# Mutating an antibody against a Methylobacterium TIGR03809 family protein

The surface this antibody Fv covers on its target, a TIGR03809 family protein from Methylobacterium, is made of helices and a short loop. It mixes leucines and aromatic side chains with several arginines.

Target sequence: MDIERLAETESTLSITDRLWRAEMRKVFGSDGVLLHGFGAERQGAPGTRLRTAFEARRSAIAAWRHVRRPAA

Starting design: VH: EVQLVESGGGLVKPGGSLRLSCAASGFTISSYDMHWVRQAPGKGLEWVSSIFSDEITIYYADSVKGRFTISRDNSGNSLFLQMNSLRVEDTAVYYCARDDRVSGSSYYYGLFDNWGQGTLVTVSS VL: QSVLTQTPSASGTPGQRVTISCSGSRSNIGDNFVYWFQQFPGAAPQLLIYRNNKRQSGVPARFSGSKSDTSASLAISGLRSEDEAHYYCAAADLFFEEVVFGGGTKVTVL

The two are predicted to dock like this:
């Protein structure tokens, strides 16, 4: 496991997660993450700021998972 | 009355494939998020996969990603799990489950509010 | 392997109060609703408690749920022999984009 790469991916994930949560609260209100964060609505409509934040976060999660996984 | 009935389980050797089916009645699966959850003998519950009502959002547990494919047939009101490259650790009772959330709702009232009876998959040489 | 930590067993005599704990993290229990499931031997799980503390239709009032920070609790007051079952907590995890379960608690009525 590459410890430097793990730290980079954790940092990116933290940043993108905070941004996505902010957009969720903006669109759905203060409980937006609680009520909509696991469902399909978490991705936002195409062309919106929420969609952009969702996609950045999804990419950060994927990168972070990849660094953590043993080879298949 | 909401009912879910799984079928397609059985005995298979490691590396083999099985296709599980879940027949739904009393509701229309196209309007609901649907899930597979499994339970190894004597063990706890493990979420396997979800397919959301938007037909775009699909999730898999890391342990099955790349090997299992969730799908549905809306005209047949059925959910499926295609399981390839099966391993001994995939041995479990597989349950089909529904959320109580209807598409377009702002509330997530229940997670897995209805379950089938399960179908047993045994992966053994 | 369970992400949520449950007490593995609990027991009581009829009429007693039994409490089951479930411990997780911010990304699951902290940020999401907690759900509880009851499972009798040989049967599928059934939803018991949803949205931390709401009883599903048909669930007796002696069952109650609560959540504080990253931990959740299920209490059974007035324990009855028919409550002997396994109990599981669950929550979505927003970080891993998955549903996580506790390892289960076997409740025994003495």
């Amino acid at each position: 496991m590459d410890i430097e790469r793990l730290a980079e991916t954790e940092s990116t994930l933290s940043i993108t997660d905070r941004l996505w949560r902010a957009e969720m609260r903006k669109v759905f209100g203060s409980d937006g993450v609680l009520l909509h964060g696991f469902g399909a609505e978490r991705q936002g409509a195409p062309g919106t700021r929420l969609r952009t934040a969702f996609e950045a976060r999804r990419s950060a999660i994927a990168a972070w998972r990849h660094v953590r996984r043993p080879a298949a | 009355e909401v009912q879910l009935v799984e079928s397609g389980g059985g005995l298979v050797k490691p590396g083999g494939s099985l296709r599980l089916s879940c027949a739904a009645s009393g509701f229309t699966i196209s309007s609901y998020d649907m899930h597979w959850v499994r339970q190894a003998p004597g063990k706890g519950l493990e979420w396997v996969s979800s397919i959301f009502s938007d037909e775009i959002t699909i999730y898999y547990a890391d342990s099955v990603k790349g090997r299992f494919t969730i799908s549905r047939d809306n005209s047949g009101n059925s959910l499926f799990l295609q399981m390839n490259s099966l391993r001994v650790e995939d041995t479990a009772v597989y349950y089909c489950a529904r959320d109580d959330r209807v598409s377009g709702s702002s509330y997530y009232y229940g997670l897995f509010d209805n379950w089938g009876q399960g179908t047993l998959v045994t992966v053994s040489s | 392997q369970s992400v949520l930590t449950q007490t593995p067993s609990a027991s009581g005599t009829p009429g007693q109060r039994v409490t089951i704990s479930c411990s997780g993290s911010r990304s699951n229990i902290g940020d999401n609703f907690v759900y509880w499931f009851q499972q009798f031997p040989g049967a599928a799980p059934q939803l018991l408690i949803y949205r931390n503390n709401k009883r599903q239709s048909g669930v007796p009032a002696r069952f109650s749920g609560s959540k504080s920070d990253t931990s959740a609790s299920l209490a059974i007051s007035g324990l009855r022999s028919e409550d002997e079952a396994h109990y599981y907590c669950a929550a979505a995890d927003l970080f891993f984009e998955e549903v996580v379960f506790g390892g289960g608690t076997k409740v025994t009525v003495l």

All structures and outcomes here come from computed predictions, and none is measured. Each candidate is built on and compared with the template, the best design so far. Binder residues carry the label VH or VL, and unlabelled residues belong to the target. Numbering is sequential along each chain.

## VL p.Ala92Pro and p.Phe96Leu

In which direction does predicted affinity move with VL p.Ala92Pro and p.Phe96Leu?

Result: Upward, and both mutations enter the template. In CDR-L3, VL Pro92 rests against Phe38 as the alanine does. VL Leu96 keeps the backbone hydrogen bond to Arg65 but gives up packing on Trp64. Proline may steady the loop, though neither mutation can be credited alone.

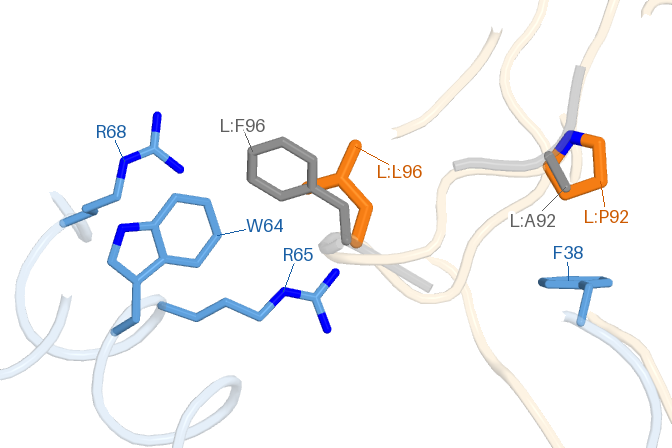
VL p.Ala92Pro and p.Phe96Leu near Phe38, Trp64 and Arg65, with old side chains gray, new ones orange and target residues blue. These views use one predicted model apiece and draw its polar contacts as dashes; the discussion ignores those that don't recur across predictions.

## VL p.Pro92Lys and p.Phe95Tyr

Is VL p.Pro92Lys with p.Phe95Tyr an upgrade?

Result: No, a predicted downgrade, so the template stays. VL Lys92 still meets Phe38. VL Tyr95 trades contact with Arg57 for Leu13 and Trp64, and adds a hydrogen bond to Asp17. Elsewhere, VL Val99 leaves Phe38 and CDR-H2 loses packing on Ala40 and Arg42, which may outweigh that bond.

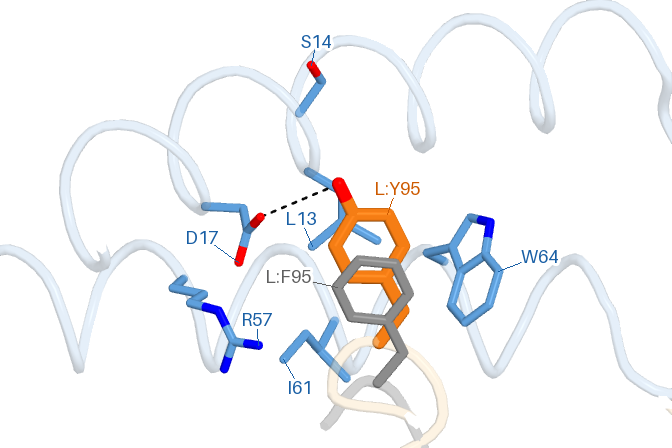
VL p.Phe95Tyr with Leu13, Asp17, Arg57 and Trp64.

## VH p.Arg101Lys, VL p.Arg51Tyr and VL p.Leu96Pro

Is binding impaired by VH p.Arg101Lys, VL p.Arg51Tyr and VL p.Leu96Pro?

Result: Yes, predicted binding is severely impaired, and all three are dropped. VH Lys101 keeps the salt bridge to Glu41, VL Tyr51 loses only a faint touch on Leu35, and VL Pro96 retains the backbone bond to Arg65. CDR-H2 loses some packing, but the contacts do not explain so large a fall.

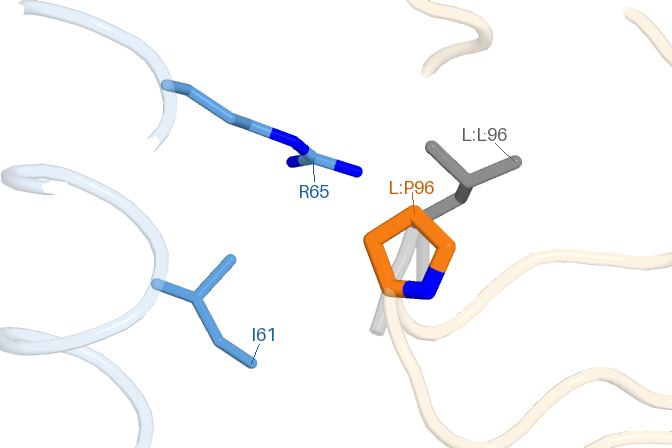
VL p.Leu96Pro beside Ile61 and Arg65.

## VL p.Asn32Ser and p.Glu98Ala

How would binding shift if the binder took on VL p.Asn32Ser and p.Glu98Ala?

Result: It is predicted to strengthen, and both are kept. Before and after, VL position 32 only grazes Leu34 and VL position 98 only grazes Phe38. VH Tyr109 gains a hydrogen bond to the Leu35 backbone, so smaller side chains at the rim may let neighbouring loops settle.

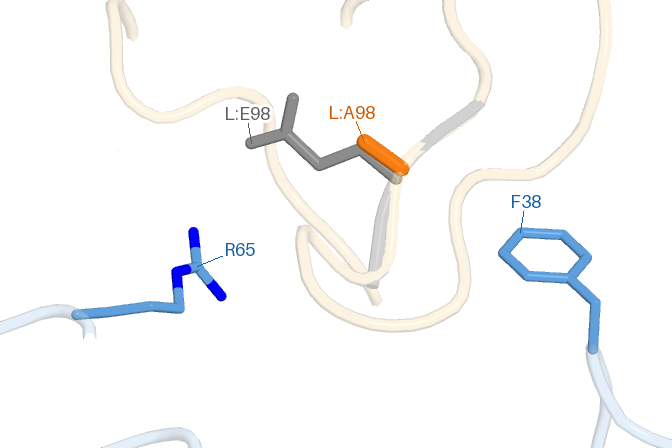
VL p.Glu98Ala near Phe38 and Arg65.

## VH p.Tyr107His and VL p.Leu94Lys

Do VH p.Tyr107His and VL p.Leu94Lys reduce the binder's hold on the target?

Result: Yes, the predicted hold is greatly reduced, and neither is kept. In the template, VL Leu94 lies against Gly37 and Phe38 and makes a backbone hydrogen bond to Arg57, while VH Tyr107 has no stable contact. The candidate cannot be placed reliably on the target. A charge at the leucine's nonpolar site is the likelier cause.

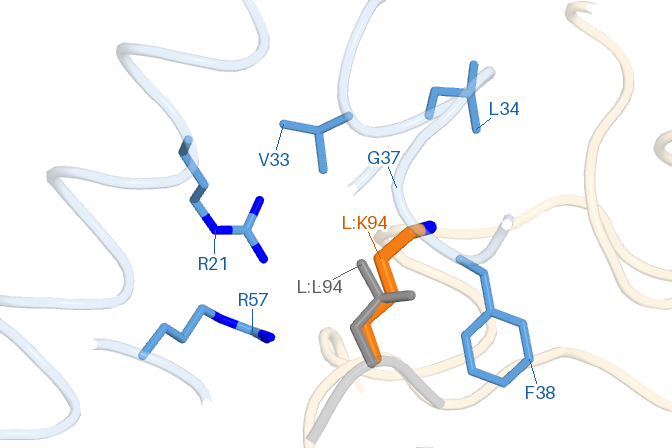
VL p.Leu94Lys with Gly37, Phe38 and Arg57.

## VL p.Phe95Ile

Does VL p.Phe95Ile weaken or strengthen the grip?

Result: It strengthens the modelled grip and joins the template. The phenylalanine lies against Leu13, Asp17 and Arg57, whereas the isoleucine meets Leu13 and Trp64. A compact hydrophobic side chain plausibly suits these nonpolar partners. VH Tyr59 also gains a hydrogen bond to the Phe38 backbone, while VH Tyr109 loses its bond to Leu35.

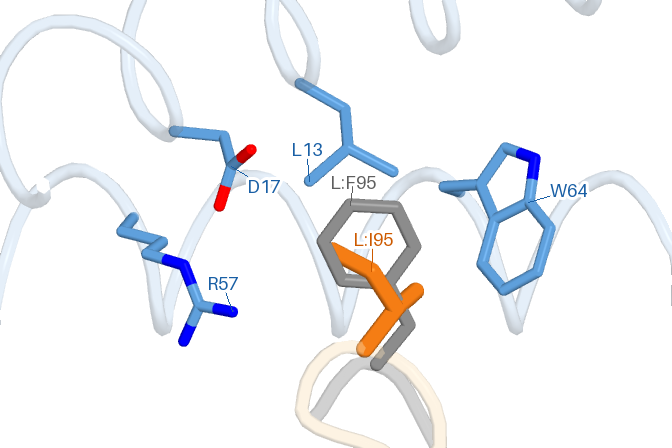
VL p.Phe95Ile among Leu13, Asp17, Arg57 and Trp64.

## VL p.Ile95Asn

Which way does predicted affinity move with VL p.Ile95Asn?

Result: Sharply downward, so isoleucine stays. VL Asn95 still touches Trp64 and forms a hydrogen bond to Arg57, but loses Leu13. The two side chains are similar in size, which suggests that a polar bond cannot replace hydrophobic packing here.

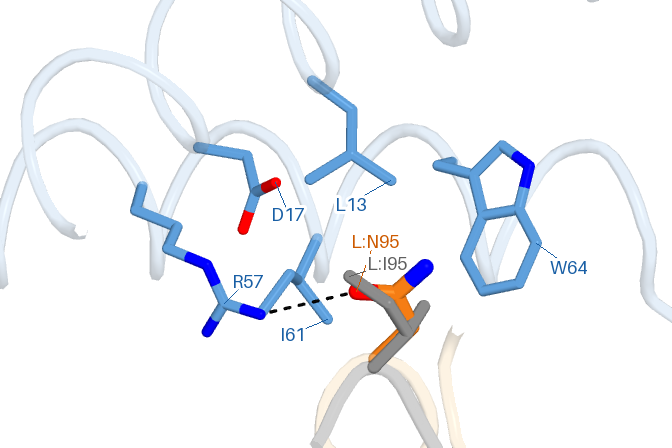
VL p.Ile95Asn with Leu13, Arg57 and Trp64.

## VH p.Tyr107Ser

Is VH p.Tyr107Ser an upgrade?

Result: No, more of a predicted sidegrade, and the template is unchanged. This CDR-H3 tyrosine leans on Leu35 in the current template, while serine makes no lasting contact. VL Glu97 picks up contact with Ile61. The ring appears dispensable.

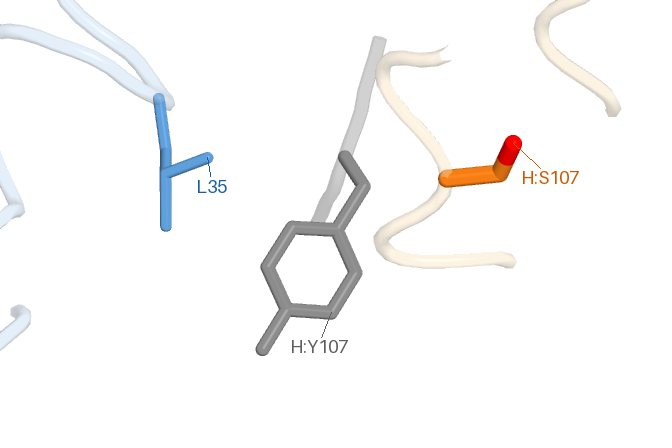
VH p.Tyr107Ser beside Leu35.

## VH p.Tyr59His, VL p.Asp31Asn and VL p.Ser32Val

Is binding impaired by VH p.Tyr59His, VL p.Asp31Asn and VL p.Ser32Val?

Result: Yes, heavily in the prediction, and the candidate is discarded. VH His59 keeps a hydrogen bond to Arg42 but loses the tyrosine's packing on Phe38 and Arg42 and its bond to the Phe38 backbone. VL Asn31 turns a salt bridge with Arg21 into a hydrogen bond, and VL Val32 still just brushes Leu34. The lost tyrosine contacts are a plausible cause, though not an isolated one.

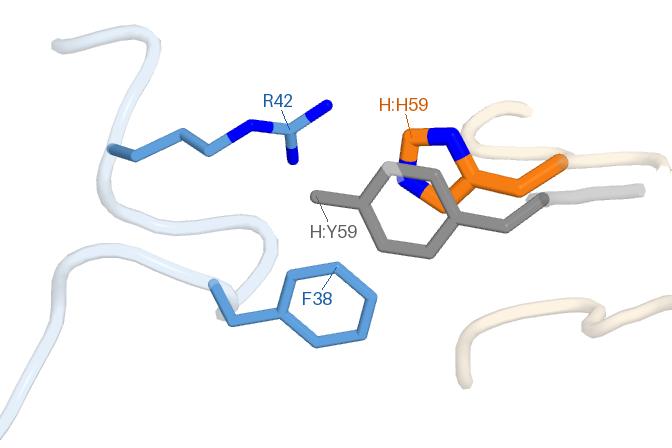
VH p.Tyr59His with Phe38 and Arg42.

## VH p.Asp54Met and VL p.Leu94Asp

How would binding shift with VH p.Asp54Met and VL p.Leu94Asp?

Result: It is expected to weaken greatly, so the template stands. No trustworthy bound arrangement emerges. VH Asp54 only skims Ala40 and Gln43 in the template, so suspicion falls on replacing VL Leu94 against Gly37 and Phe38. Charge of either sign seems unwelcome there, although both tests include a second mutation.

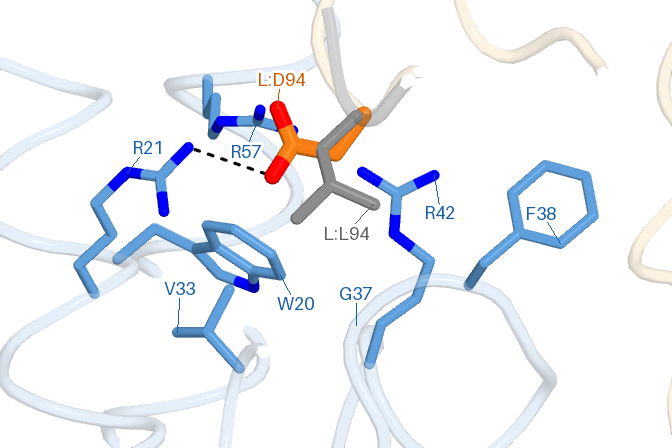
VL p.Leu94Asp with Trp20, Gly37, Phe38 and Arg57.

## VL p.Pro92Trp

Does VL p.Pro92Trp reduce how well the binder holds on?

Result: Yes, the computed hold is much reduced, and proline stays. Tryptophan still contacts Phe38, and CDR-H3 gains hydrogen bonds to Leu34 and Leu35. However, VL Val99 loses its packing on Phe38, VH Thr57 on Ala40 and VH Tyr59 on Arg42. The lysine candidate shows the same losses, suggesting that large side chains here displace their neighbours.

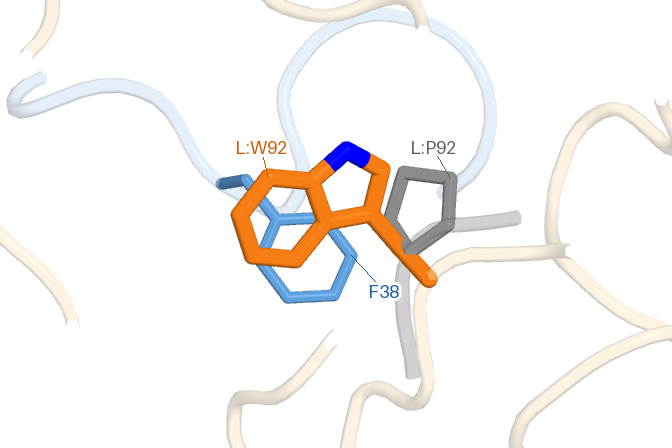
VL p.Pro92Trp beside Phe38.

## VH p.Ser106Asn and p.Tyr108Ile

Do VH p.Ser106Asn and p.Tyr108Ile weaken or strengthen the grip?

Result: Neither; the predicted grip is essentially unchanged, and they are not adopted. The backbone hydrogen bond from VH Ser106 to His36 disappears, as do the light touches of VH Tyr108 on Leu35, Phe38 and Gly39. This stretch of CDR-H3 seems to contribute little.

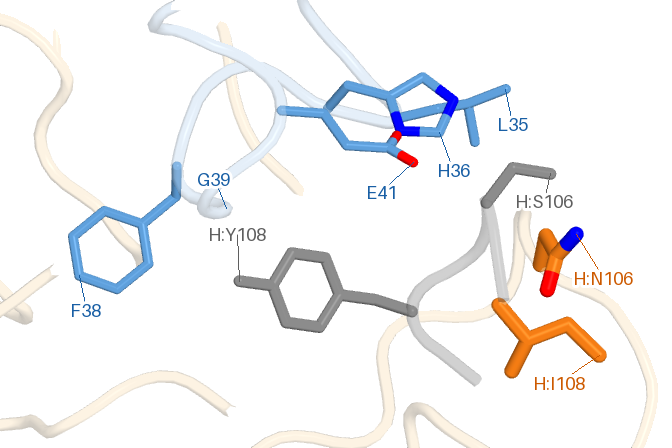
VH p.Ser106Asn and p.Tyr108Ile near Leu35, His36, Phe38 and Gly39.

## VH p.Asp33Asn, VH p.Phe112Met and VL p.Asp31Gly

Where does predicted affinity go with VH p.Asp33Asn, VH p.Phe112Met and VL p.Asp31Gly?

Result: Upward, and all three carry forward. Neither VH position has a steady target contact, and VL Gly31 gives up the salt bridge to Arg21. VL Glu97 also loses one to Arg65. Meanwhile, VH Tyr109 gains packing on Phe38, and VL Arg26 on Arg18 despite their like charges. The loops may be resettling, but no single mutation can take the credit.

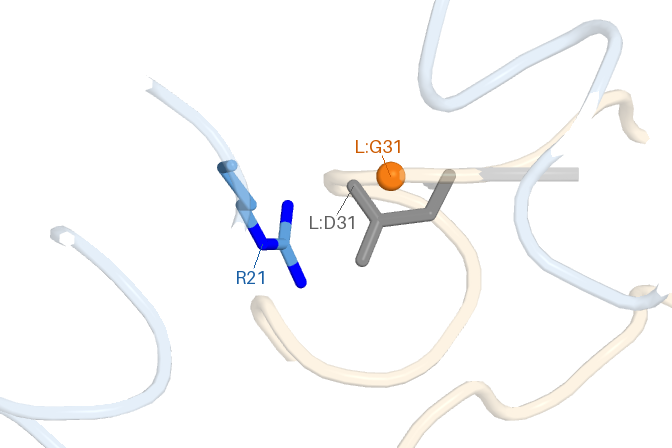
VL p.Asp31Gly beside Arg21.

## VH p.Tyr109Phe

Is VH p.Tyr109Phe an upgrade?

Result: No, a computed downgrade, so tyrosine remains. Both rings sit against Phe38. Without the hydroxyl, VL Phe33 loses Leu35 while VL Leu94 gains Val33. The hydroxyl may help position nearby loops, since it has no evident bond to the target in this template.

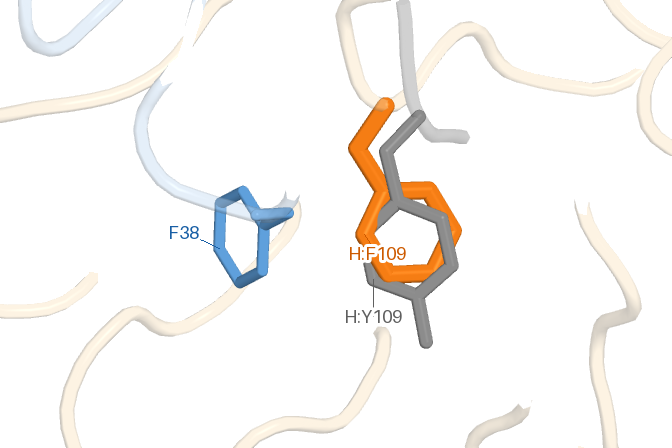
VH p.Tyr109Phe next to Phe38.

## VH p.Tyr59Leu

Is binding impaired by VH p.Tyr59Leu?

Result: Yes, modelled binding is impaired, and the mutation is dropped. Leucine packs against Phe38 but cannot reproduce the tyrosine's hydrogen bonds to Arg42 and the Phe38 backbone. VH Tyr109 also loses Phe38. Histidine likewise misses the backbone bond, so tyrosine's reach and hydroxyl probably both matter.

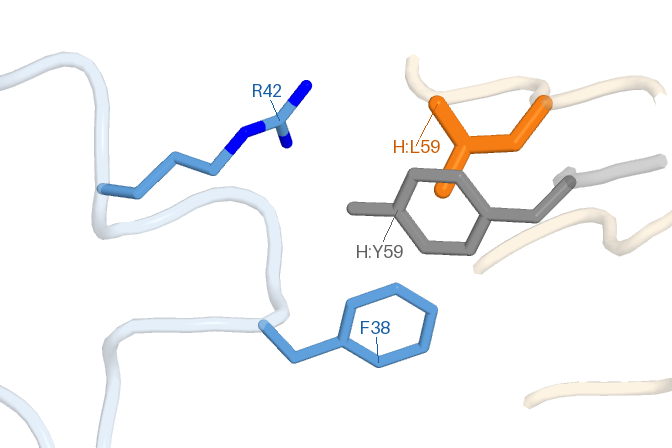
VH p.Tyr59Leu with Phe38 and Arg42.

## VH p.Leu111Phe

How would binding shift if the binder took on VH p.Leu111Phe?

Result: It is predicted to strengthen, and this candidate becomes the template. Neither side chain at this CDR-H3 position makes steady contact with the target, although VH Thr57 now reaches Gly39. The effect is presumably indirect, and the contacts leave its cause open.

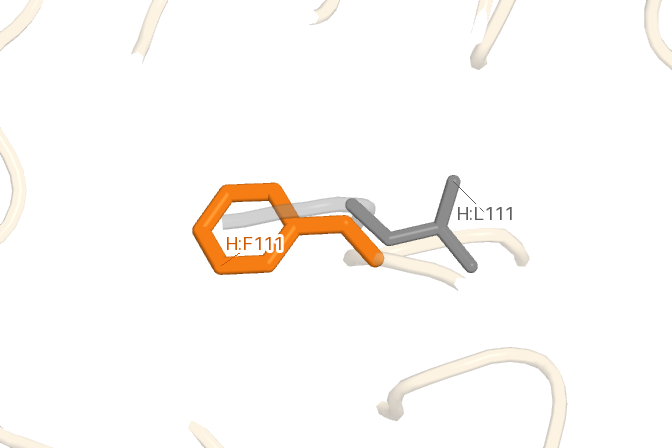
VH p.Leu111Phe, with no target residue close enough to draw.

## VH p.Asp54Ser and VL p.Glu97Asp

Do VH p.Asp54Ser and VL p.Glu97Asp loosen the binder's hold?

Result: No, the predicted hold is about the same, and the template stays. VH Ser54 loses a marginal touch on Ala40, and VH Thr57 slips off Gly39. VL Asp97 preserves the salt bridge to Arg42, suggesting that either acidic side chain will serve.

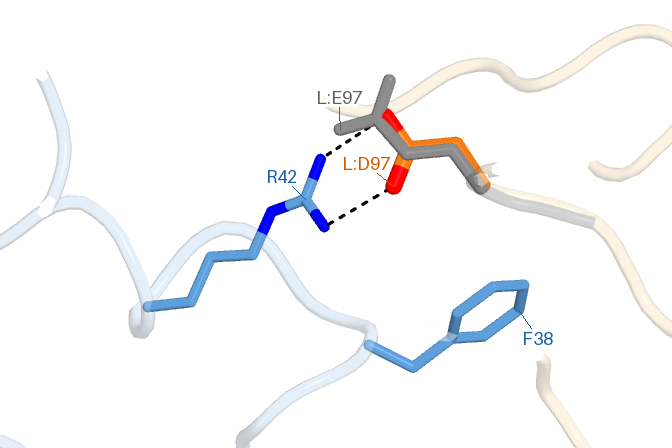
VL p.Glu97Asp near Phe38 and Arg42.

## VH p.Thr57Ile

Does VH p.Thr57Ile weaken or strengthen the grip?

Result: Neither; the computed grip hardly moves, so threonine stays. Isoleucine keeps the contact with Gly39 and adds Ala40, but extra nonpolar contact from this CDR-H2 position apparently brings little.

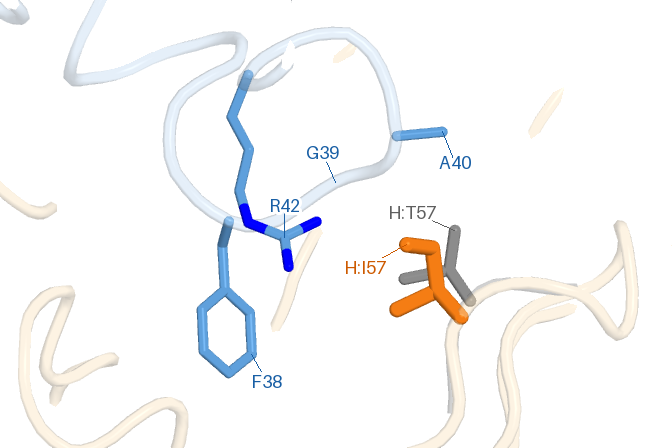
VH p.Thr57Ile beside Gly39 and Ala40.

## Which design comes out best?

The template formed with VH p.Leu111Phe is best overall and is predicted to bind far better than the starting design. It also carries VH p.Asp33Asn and p.Phe112Met, and VL p.Asp31Gly, p.Asn32Ser, p.Ala92Pro, p.Phe95Ile, p.Phe96Leu and p.Glu98Ala. Its interface is modelled with confidence.

Final design: VH: EVQLVESGGGLVKPGGSLRLSCAASGFTISSYNMHWVRQAPGKGLEWVSSIFSDEITIYYADSVKGRFTISRDNSGNSLFLQMNSLRVEDTAVYYCARDDRVSGSSYYYGFMDNWGQGTLVTVSS VL: QSVLTQTPSASGTPGQRVTISCSGSRSNIGGSFVYWFQQFPGAAPQLLIYRNNKRQSGVPARFSGSKSDTSASLAISGLRSEDEAHYYCAAPDLILEAVVFGGGTKVTVL

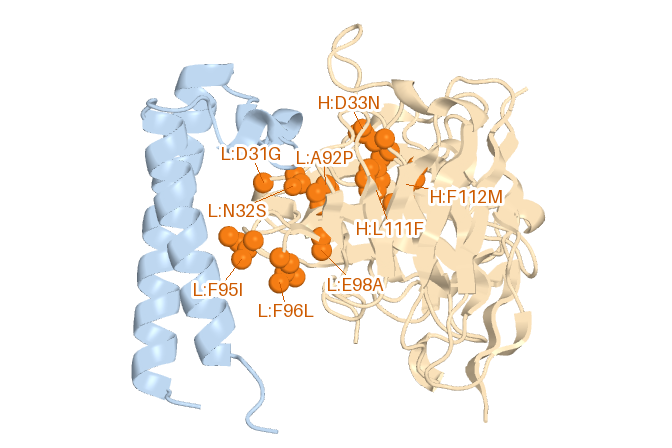
The whole final complex, with the target pale blue, the binder pale orange and side chains that differ from the start as orange spheres.

## What does this target want from a binder?

The predictions favor surrounding Phe38 with aromatic and nonpolar side chains: VH Phe52 and Tyr59, and VL Pro92, Leu94 and Val99. They prefer a small residue at VL position 92 and tyrosine at VH positions 59 and 109.

Along the helices, they favor compact hydrophobic VL Ile95 against Leu13, Ile61 and Trp64. VL Leu96 adds a backbone hydrogen bond to Arg65, VL Phe33 covers Leu34 and Leu35, and either acid at VL position 97 pairs with Arg42.

The predictions argue against bulk at VL position 92, charge at VL position 94, polar groups at VL position 95 and removing either tyrosine's hydroxyl, though some of this evidence comes from combined mutations. VH positions 106 to 108 appear more tolerant. Overall, they favor preserving the fit around Phe38 and the hydrophobic contacts of CDR-L3 over adding contacts at the edges.